Target, a bacterial DUF2188 domain-containing protein (residues written without a prefix): MTIKNQHVTPHPSGGWQIKGAGNSRATLKTATQLEAVNRATQIAQNQKSELIIHRKNGQIREKNSYGNDKFPPRG

Starting antibody Fv (heavy chain H: and light chain L:, each numbered sequentially): VH: QVQLKESGPGLVAPSQSLSITCTVSGFSLTDYSVHWVRQPPGKGLEWLGVITDLGDTMYNSALMSRLSINRDNSKSQVFLKLNSLQTDDTAIYYCARTKSRNNYYFDYWGQGTLVTVSA VL: DIQMTQSPASLSASVGETVTITCRASENVFRKLAWYQHKQGKSPQLLVYNADNLAEGVPSRFSGSGSGTQFSLKINSLQPEDFGSYYCQHGLLKPLTFGGGTKLEIK

Here is the predicted structure of the unmutated complex.
């Protein structure tokens, strides 16, 4: 079973995108980060992986685990 | 030092619109989401909606046709508008904050403001 | 929407007793669950977040536990100031819901 962490990042053409770790192509593009996070959460839940949410500048803002993470993200 | 304070009209007639302002201090609206929660008399807490630190909104699905949330970051204010009021919109209205984008819990709340919808 | 079923609806106990309030979610919320105390005339106060993390300033006699769909709030050595209502709330990015509340009355 291959677990791919899900990243919510800015899309180059505007809006937001959801990408599995290591993928060059987005799974989904959305107009708002809220929508992207909501959709990416479902993917991370199904795959029992992590969700990584980025700021507009690309920096990681927040991580959340939906699987076997023994050290869940704080704050 | 972190504070949220609701300011609303008190008494409003049915079919009119409700406007409540949440004024915040001790934090920036660009860092925290602000949520609205109400409690009708003798009932539990009901979430109304959120405006995120990016300005995006999500609403309670039962109310979304009547509800809007806006903000003015320069004034540190968040606005709740609820249209077409009914008597069962009588409640104490709270604003509350959360930092997390995907785990909502409210570490600070306003004191609440009672809004009564009565003919 | 996620339904939060809280029990009991009301509870009466003496100072010094230990009480437990439970909360069940209609679907997996992982550990994204918070507990609040709400006293009449005051705003709600966060007690526990992320299922078992005590909020700042909350006495250690409060503790939370659980994950997935079943959660508990435990109050050891009940004090007079602990009376009031208690609510659970899931923190997922879906329309948020609260449990129906538990009114705790001190004998």
């Amino acid at each position: 079973m291959t677990i791919k962490n899900q990243h919510v990042t800015p899309h180059p053409s505007g809006g937001w995108q959801i990408k599995g770790a290591g993928n060059s192509r987005a799974t989904l593009k959305t107009a708002t980060q809220l929508e992207a996070v909501n959709r990416a959460t479902q993917i991370a839940q199904n795959q029992k992986s992590e969700l990584i949410i980025h700021r507009k500048n690309g920096q990681i803002r927040e991580k959340n685990s939906y699987g076997n993470d023994k050290f869940p993200p704080r704050g | 030092q972190v504070q949220l304070k609701e300011s609303g009209p008190g008494l409003v007639a049915p079919s009119q619109s409700l406007s409540i302002t949440c004024t915040v201090s001790g934090f920036s609206l660009t860092d925290y989401s602000v949520h609205w929660v109400r409690q009708p008399p003798g009932k539990g807490l009901e979430w109304l909606g959120v405006i995120t630190d990016l300005g995006d909104t999500m609403y309670n699905s039962a109310l979304m046709s009547r509800l809007s949330i806006n903000r003015d970051n320069s004034k540190s204010q968040v606005f709740l508008k609820l249209n077409s009021l009914q008597t069962d919109d009588t409640a104490i209205y709270y604003c509350a904050r959360t930092k997390s984008r995907n785990n909502y819990y409210f570490d600070y709340w306003g004191q609440g403001t009672l809004v009564t919808v009565s003919a | 929407d996620i339904q939060m079923t809280q029990s009991p609806a009301s509870l009466s106990a003496s100072v010094g007793e230990t009480v437990t309030i439970t909360c069940r979610a209609s679907e997996n919320v992982f550990r994204k669950l918070a507990w609040y105390q709400h006293k009449q005339g005051k705003s709600p106060q966060l007690l526990v977040y992320n299922a078992d993390n005590l909020a700042e300033g909350v006495p250690s006699r409060f503790s939370g536990s659980g994950s997935g769909t079943q959660f508990s709030l435990k109050i050891n050595s009940l004090q007079p100031e602990d009376f009031g209502s208690y609510y659970c709330q899931h923190g997922l990015l879906k329309p948020l819901t609260f449990g129906g509340g538990t009114k705790l009355e001190i004998k």

Every structure and binding outcome described here is a computational prediction rather than a measurement.

## Design 1: L:L93E

What happens to affinity for the target when L:L93E is introduced into the binder?

Result: Predicted affinity falls sharply. In CDR-L3, L:L93 rests against L34 and V37 on the target's helix, whereas the glutamate variant has no reliable bound pose. Placing a charge against these hydrophobic side chains is probably costly. The starting design remains the current lead.

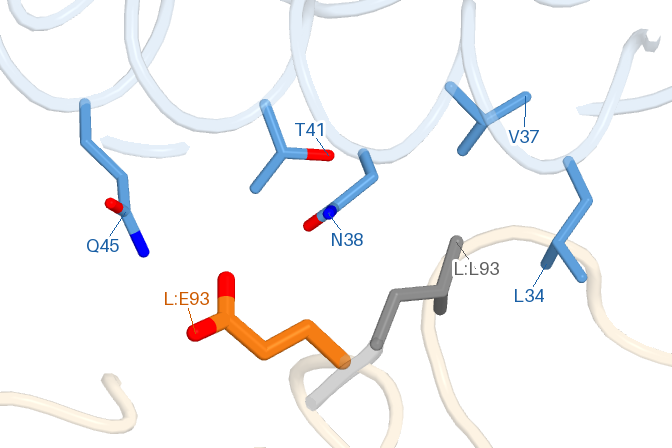
L:L93E overlaid on the earlier pose near L34 and V37, with the old side chain gray, the new one orange and target residues blue. In every panel, a dashed line is a polar contact in that particular model; the text counts only contacts that most of the models share.

## Design 2: H:N103I

True or false: H:N103I strengthens binding to the target.

Result: False; predicted binding gets weaker, so asparagine stays. H:N103 in CDR-H3 only grazes E62, and the isoleucine variant cannot be placed with confidence. So faint a contact does not explain the loss, though asparagine may support the loop's shape.

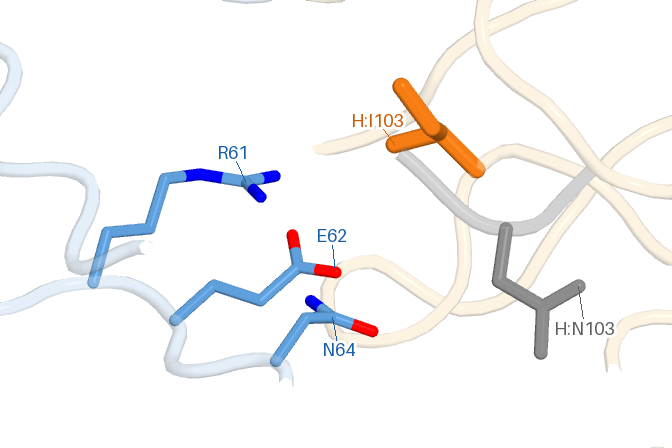
H:N103I overlaid on the earlier pose, beside target R61, E62 and N64.

## Design 3: H:S100E + L:L92E

How does H:S100E + L:L92E compare with the current lead in affinity?

Result: It is predicted to fall short, and neither substitution is kept. H:S100 in CDR-H3 hydrogen-bonds to E62, while L:L92 in CDR-L3 has no consistent partner. The variant's pose is uncertain. Repulsion between H:E100 and E62 is plausible, but the two substitutions cannot be judged separately.

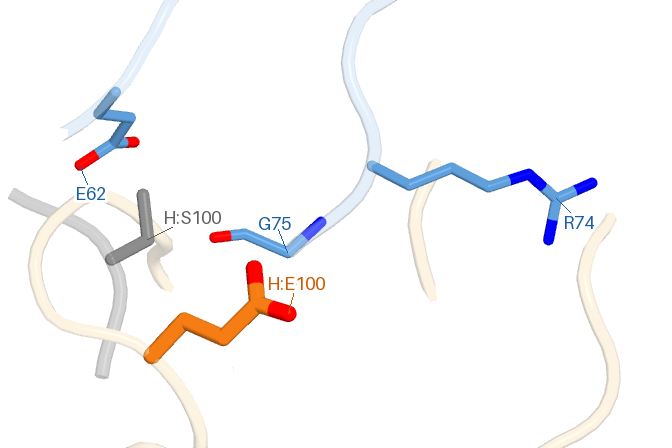
H:S100E overlaid on the earlier pose, with target E62, R74 and G75.

## Design 4: H:S100N

What happens to affinity when H:S100N is introduced?

Result: Computed affinity falls, and serine stays. The lead hydrogen-bonds to E62 through H:S100, but the variant yields no dependable pose. Asparagine is neutral and can also donate hydrogen bonds, so serine's size and geometry may be what matters.

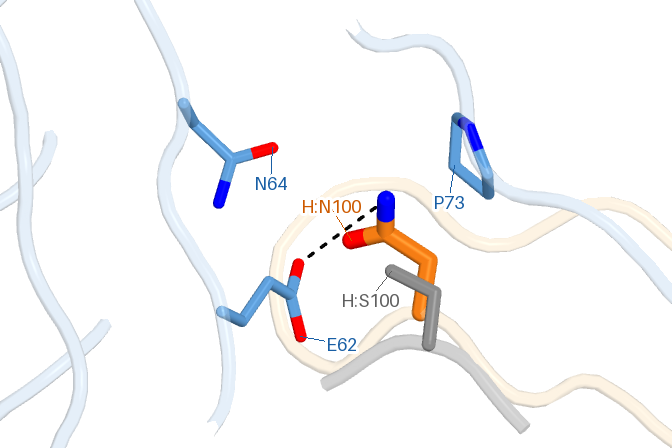
H:S100N with target E62, N64 and P73.

## Design 5: H:D56N

True or false: H:D56N strengthens binding.

Result: False; modelled binding weakens, and the lead is unchanged. H:D56 in CDR-H2 lies against T32 and L34, where the target's helix begins. The asparagine variant cannot be positioned reliably. The two side chains are similar in size, which points to charge: a carboxylate generally suits the amino end of a helix.

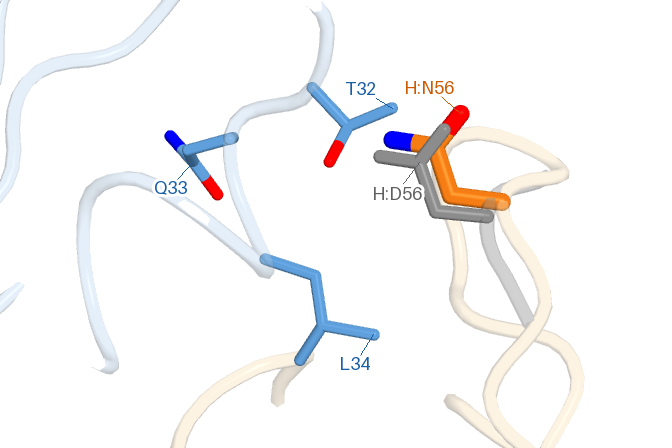
H:D56N overlaid on the earlier pose, beside target T32, Q33 and L34.

## Design 6: L:K32L

How does the affinity of L:K32L compare with that of the current lead?

Result: It matches the lead closely in the predictions and is not adopted. Lysine and leucine at this CDR-L1 position both lean against Y66, suggesting that either hydrocarbon chain can serve the ring. Contacts of H:N102 with I53 and L:L93 with V37 disappear without evident cost.

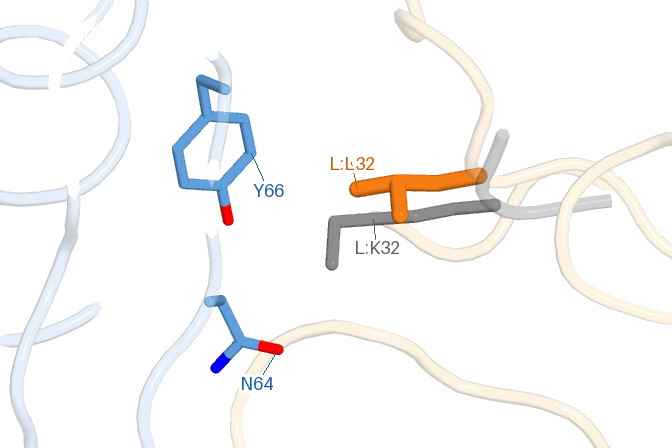
L:K32L with target N64 and Y66.

## Design 7: H:R101L

What happens to affinity when the binder carries H:R101L?

Result: Predicted affinity rises greatly, and this becomes the current lead. H:R101 in CDR-H3 hydrogen-bonds to Q33 and touches I53 and R61, but holds its positive charge close to that of R61. Leucine nestles against Q33, V37 and R61 and keeps the backbone hydrogen bond to E62. Trading charge repulsion for hydrophobic packing probably explains the gain. Elsewhere, H:D56 gains hydrogen bonds to the backbone of Q33 and L34, while L:L93 loses contact with V37.

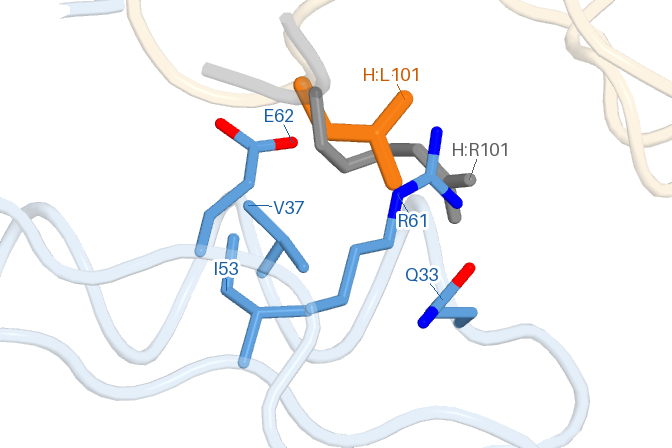
H:R101L among target Q33, V37, I53, R61 and E62.

## Design 8: H:S100G

True or false: H:S100G strengthens binding to the target.

Result: False; computed binding gets weaker, so serine is retained. Glycine only brushes E62, where serine makes a hydrogen bond, and H:D56 loses its bond to the L34 backbone. A new backbone bond from H:N102 to E62 and renewed contact between L:L93 and V37 do not compensate. With asparagine also doing worse, this position appears to favor a small hydroxyl side chain.

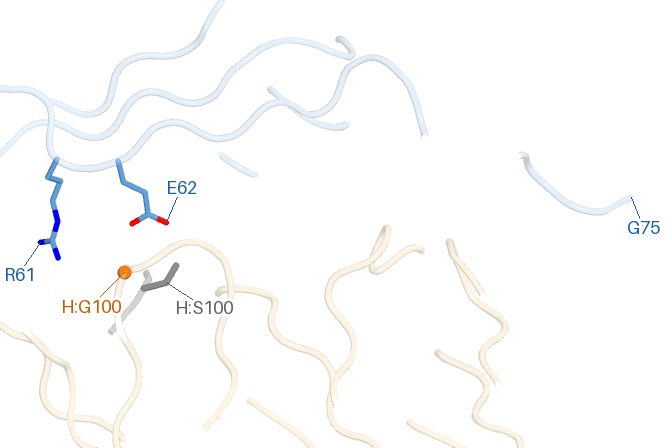
H:S100G with target R61, E62 and G75.

## Design 9: L:K94L

How does L:K94L compare with the current lead in affinity?

Result: It is predicted to outperform the lead and takes its place. L:K94 in CDR-L3 hydrogen-bonds to Q45. Leucine instead settles against L34 and N38 and makes a backbone hydrogen bond to N38, so a nonpolar residue may seat the loop better along the helix. H:M58 now meets L34, L:L92 meets T41, and L:D52 forms a salt bridge with R74. Meanwhile, L:K32 stops packing against Y66, and L:L93 leaves L34.

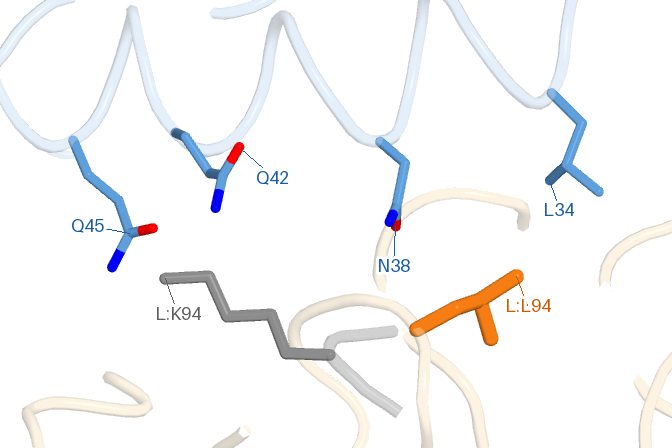
L:K94L with target L34, N38, Q42 and Q45.

## Design 10: L:F30N

What happens to affinity when L:F30N is introduced?

Result: Modelled affinity holds steady, and phenylalanine stays. L:F30 in CDR-L1 lies against Q45 and Y66, whereas asparagine hydrogen-bonds to Q45. The polar contact may offset the lost packing. The salt bridge between L:D52 and R74 also disappears.

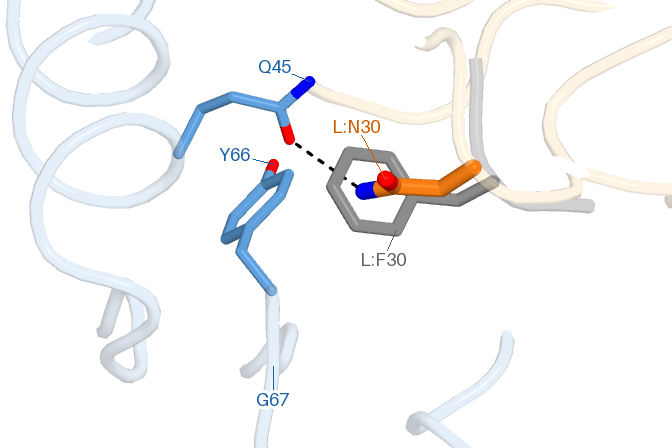
L:F30N with target Q45, Y66 and G67.

## Design 11: H:D56I + L:L92F

True or false: H:D56I + L:L92F strengthens binding.

Result: False; predicted binding gets much weaker, and the pair is dropped. In the lead, H:D56 touches T32 and L34 and hydrogen-bonds to the backbone of Q33 and L34, while L:L92 contacts T41 and Y66. No trustworthy pose emerges for the variant. Isoleucine's side chain cannot make those hydrogen bonds, and phenylalanine may crowd its site, but the share of each in the loss is unknown.

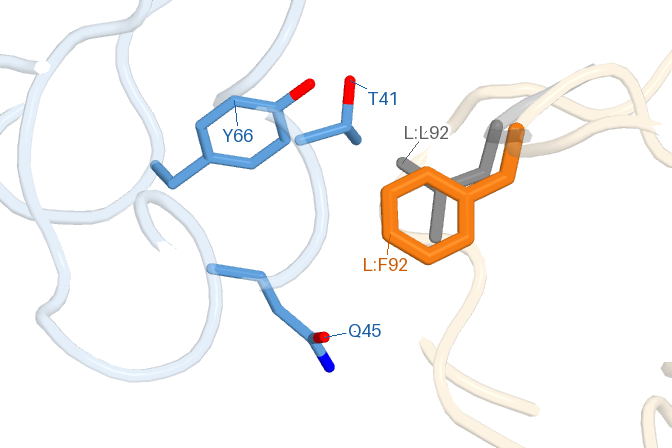
L:L92F with target T41, Q45 and Y66.

## Design 12: L:L94I

How does the affinity of L:L94I measure up to the current lead?

Result: The two are closely matched by computation, so leucine remains. Isoleucine keeps the backbone hydrogen bond to N38 but gives up the packing against L34 and N38, which suggests that this exact fit is dispensable. H:L54 gains contact with W16, and L:D52 loses its salt bridge with R74.

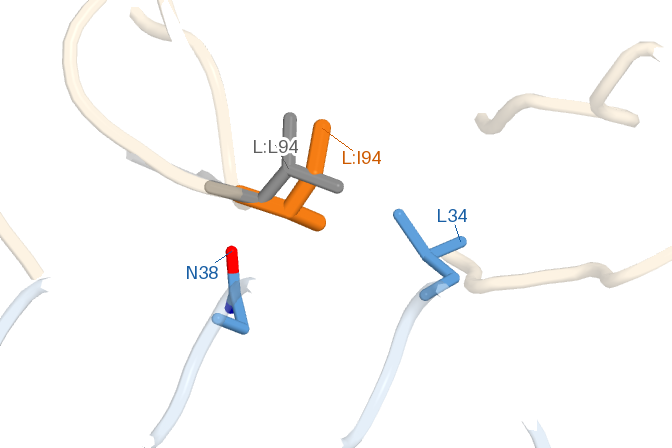
L:L94I with target L34 and N38.

## Design 13: L:R31K

What happens to affinity when the binder carries L:R31K?

Result: Affinity is expected to hold steady, and the lead stands. L:R31 in CDR-L1 rests against P72, while lysine finds no lasting partner. The bridge from L:D52 to R74 is lost again, so these contacts near the target's carboxyl end seem to contribute little.

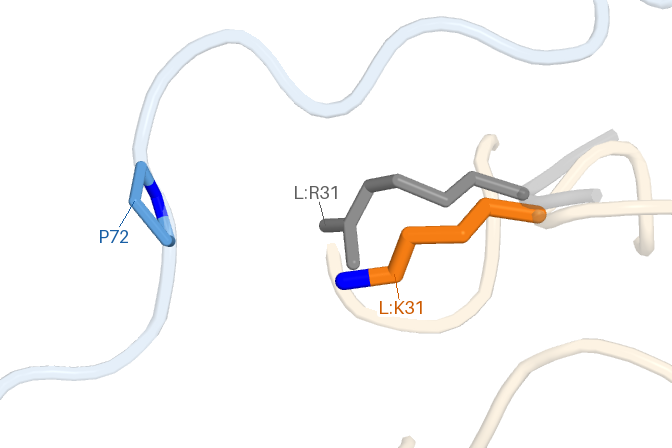
L:R31K with target P72.

## Design 14: L:L94S

True or false: L:L94S strengthens binding to the target.

Result: False; modelled binding weakens, and leucine is kept. Serine loses both the packing against L34 and N38 and the backbone bond to N38. Its neighbors also let go, L:L92 of T41 and Y66, and L:L93 of T41. A hydrogen bond from H:N102 to N64 and packing of L:K32 against Y66 do not make up the difference. A sizeable hydrophobic residue here probably helps hold CDR-L3 against the helix.

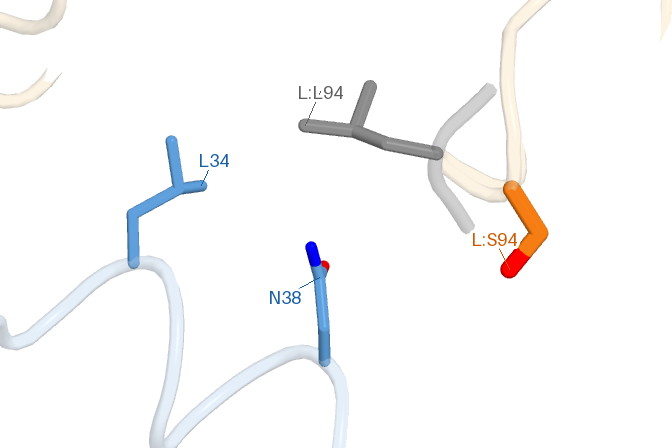
L:L94S with target L34 and N38.

## Design 15: H:L54Y + H:N102L

How does H:L54Y + H:N102L compare with the current lead in affinity?

Result: It outperforms the lead in the predictions, and both substitutions are carried forward. In CDR-H2, H:L54 touches Q33. Tyrosine keeps that contact, reaches W16 and K56, and hydrogen-bonds to the K56 backbone. In CDR-H3, H:N102 lies against I53, E62 and N64, and leucine extends this footprint to L51 and K63.

Nearby, H:L101 exchanges Q33 for I53, while L:K32 loses a hydrogen bond to Y66 and L:L92 loses contact with it. Fuller coverage of the hydrophobic strand residues is a likely reason for the gain, though neither substitution can be credited alone.

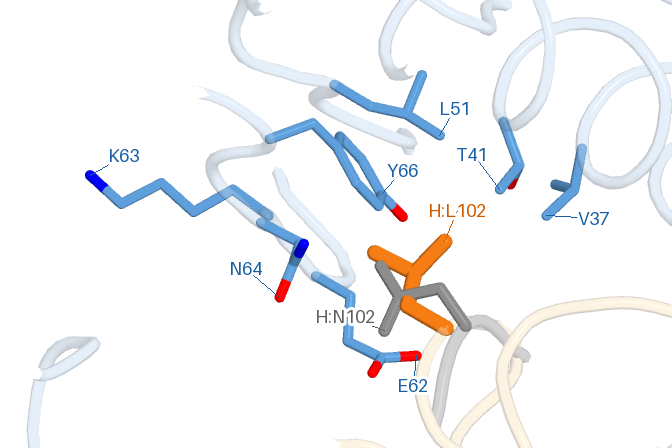
H:N102L among target residues including L51, E62, K63 and N64.

## Design 16: L:F30V

What happens to affinity when L:F30V is introduced?

Result: Computed affinity holds steady, and the substitution is not adopted. Valine only skims Q45 and Y66, which phenylalanine contacts more fully, and L:R31 loses touch with P72. As with asparagine here, removing the ring appears to cost little.

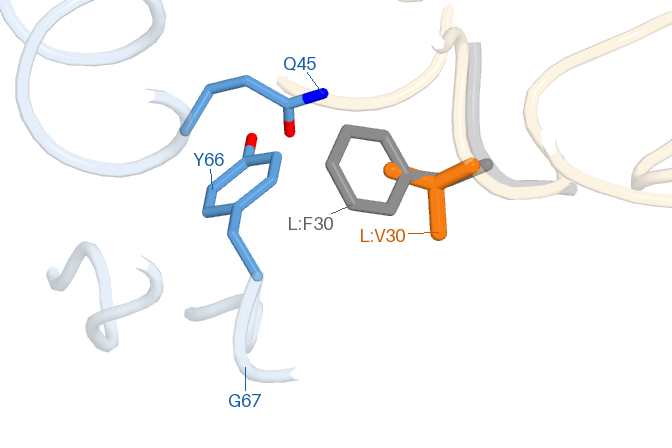
L:F30V with target Q45, Y66 and G67.

## Design 17: L:L94I

True or false: L:L94I strengthens binding now that the lead carries H:L54Y + H:N102L.

Result: False; predicted binding is essentially unchanged, and leucine stays. Isoleucine preserves both the packing and the backbone bond with N38 but loses L34, and L:R31 parts from P72. Either branched hydrophobic residue again seems adequate.

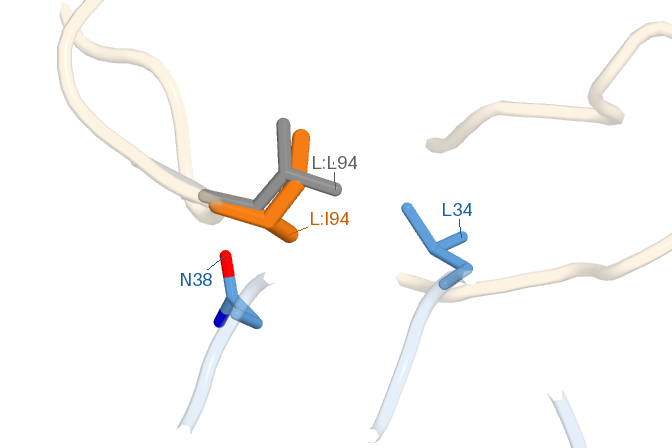
L:L94I beside target L34 and N38.

## The best design and what the target favors

The best design carries H:L54Y + H:R101L + H:N102L + L:K94L. It is predicted to bind far better than the starting design, with a confidently modelled interface.

Its sequence: VH: QVQLKESGPGLVAPSQSLSITCTVSGFSLTDYSVHWVRQPPGKGLEWLGVITDYGDTMYNSALMSRLSINRDNSKSQVFLKLNSLQTDDTAIYYCARTKSLLNYYFDYWGQGTLVTVSA VL: DIQMTQSPASLSASVGETVTITCRASENVFRKLAWYQHKQGKSPQLLVYNADNLAEGVPSRFSGSGSGTQFSLKINSLQPEDFGSYYCQHGLLLPLTFGGGTKLEIK

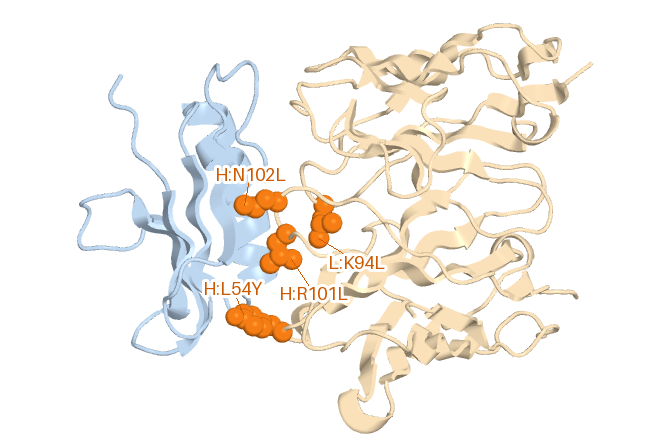
The whole final complex, with the target pale blue, the binder pale orange and side chains that differ from the start as orange spheres.

The predictions favor hydrophobic side chains against the target's helix and strands. Leucine at H:101, contacting V37, I53 and R61, is the clearest case. Leucine or isoleucine at L:94 does better beside N38 than lysine or serine, and leucine at L:93, which ends up against T41 and Q42, is much preferred to glutamate. H:Y54 near W16 and H:L102 near L51 and I53 are favored as a pair.

The predictions also favor keeping specific polar contacts: aspartate at H:56 for the backbone at the start of the helix, and serine at H:100 for E62. H:D53 forms a salt bridge with R61 in both the starting and final models, though its contribution is untested. Positions L:30, L:31 and L:32 tolerate the substitutions tried.

On this computed evidence, avoid arginine at H:101 beside R61, a negative charge at L:93, polar side chains at L:94, and replacements for H:D56, H:S100 or H:N103.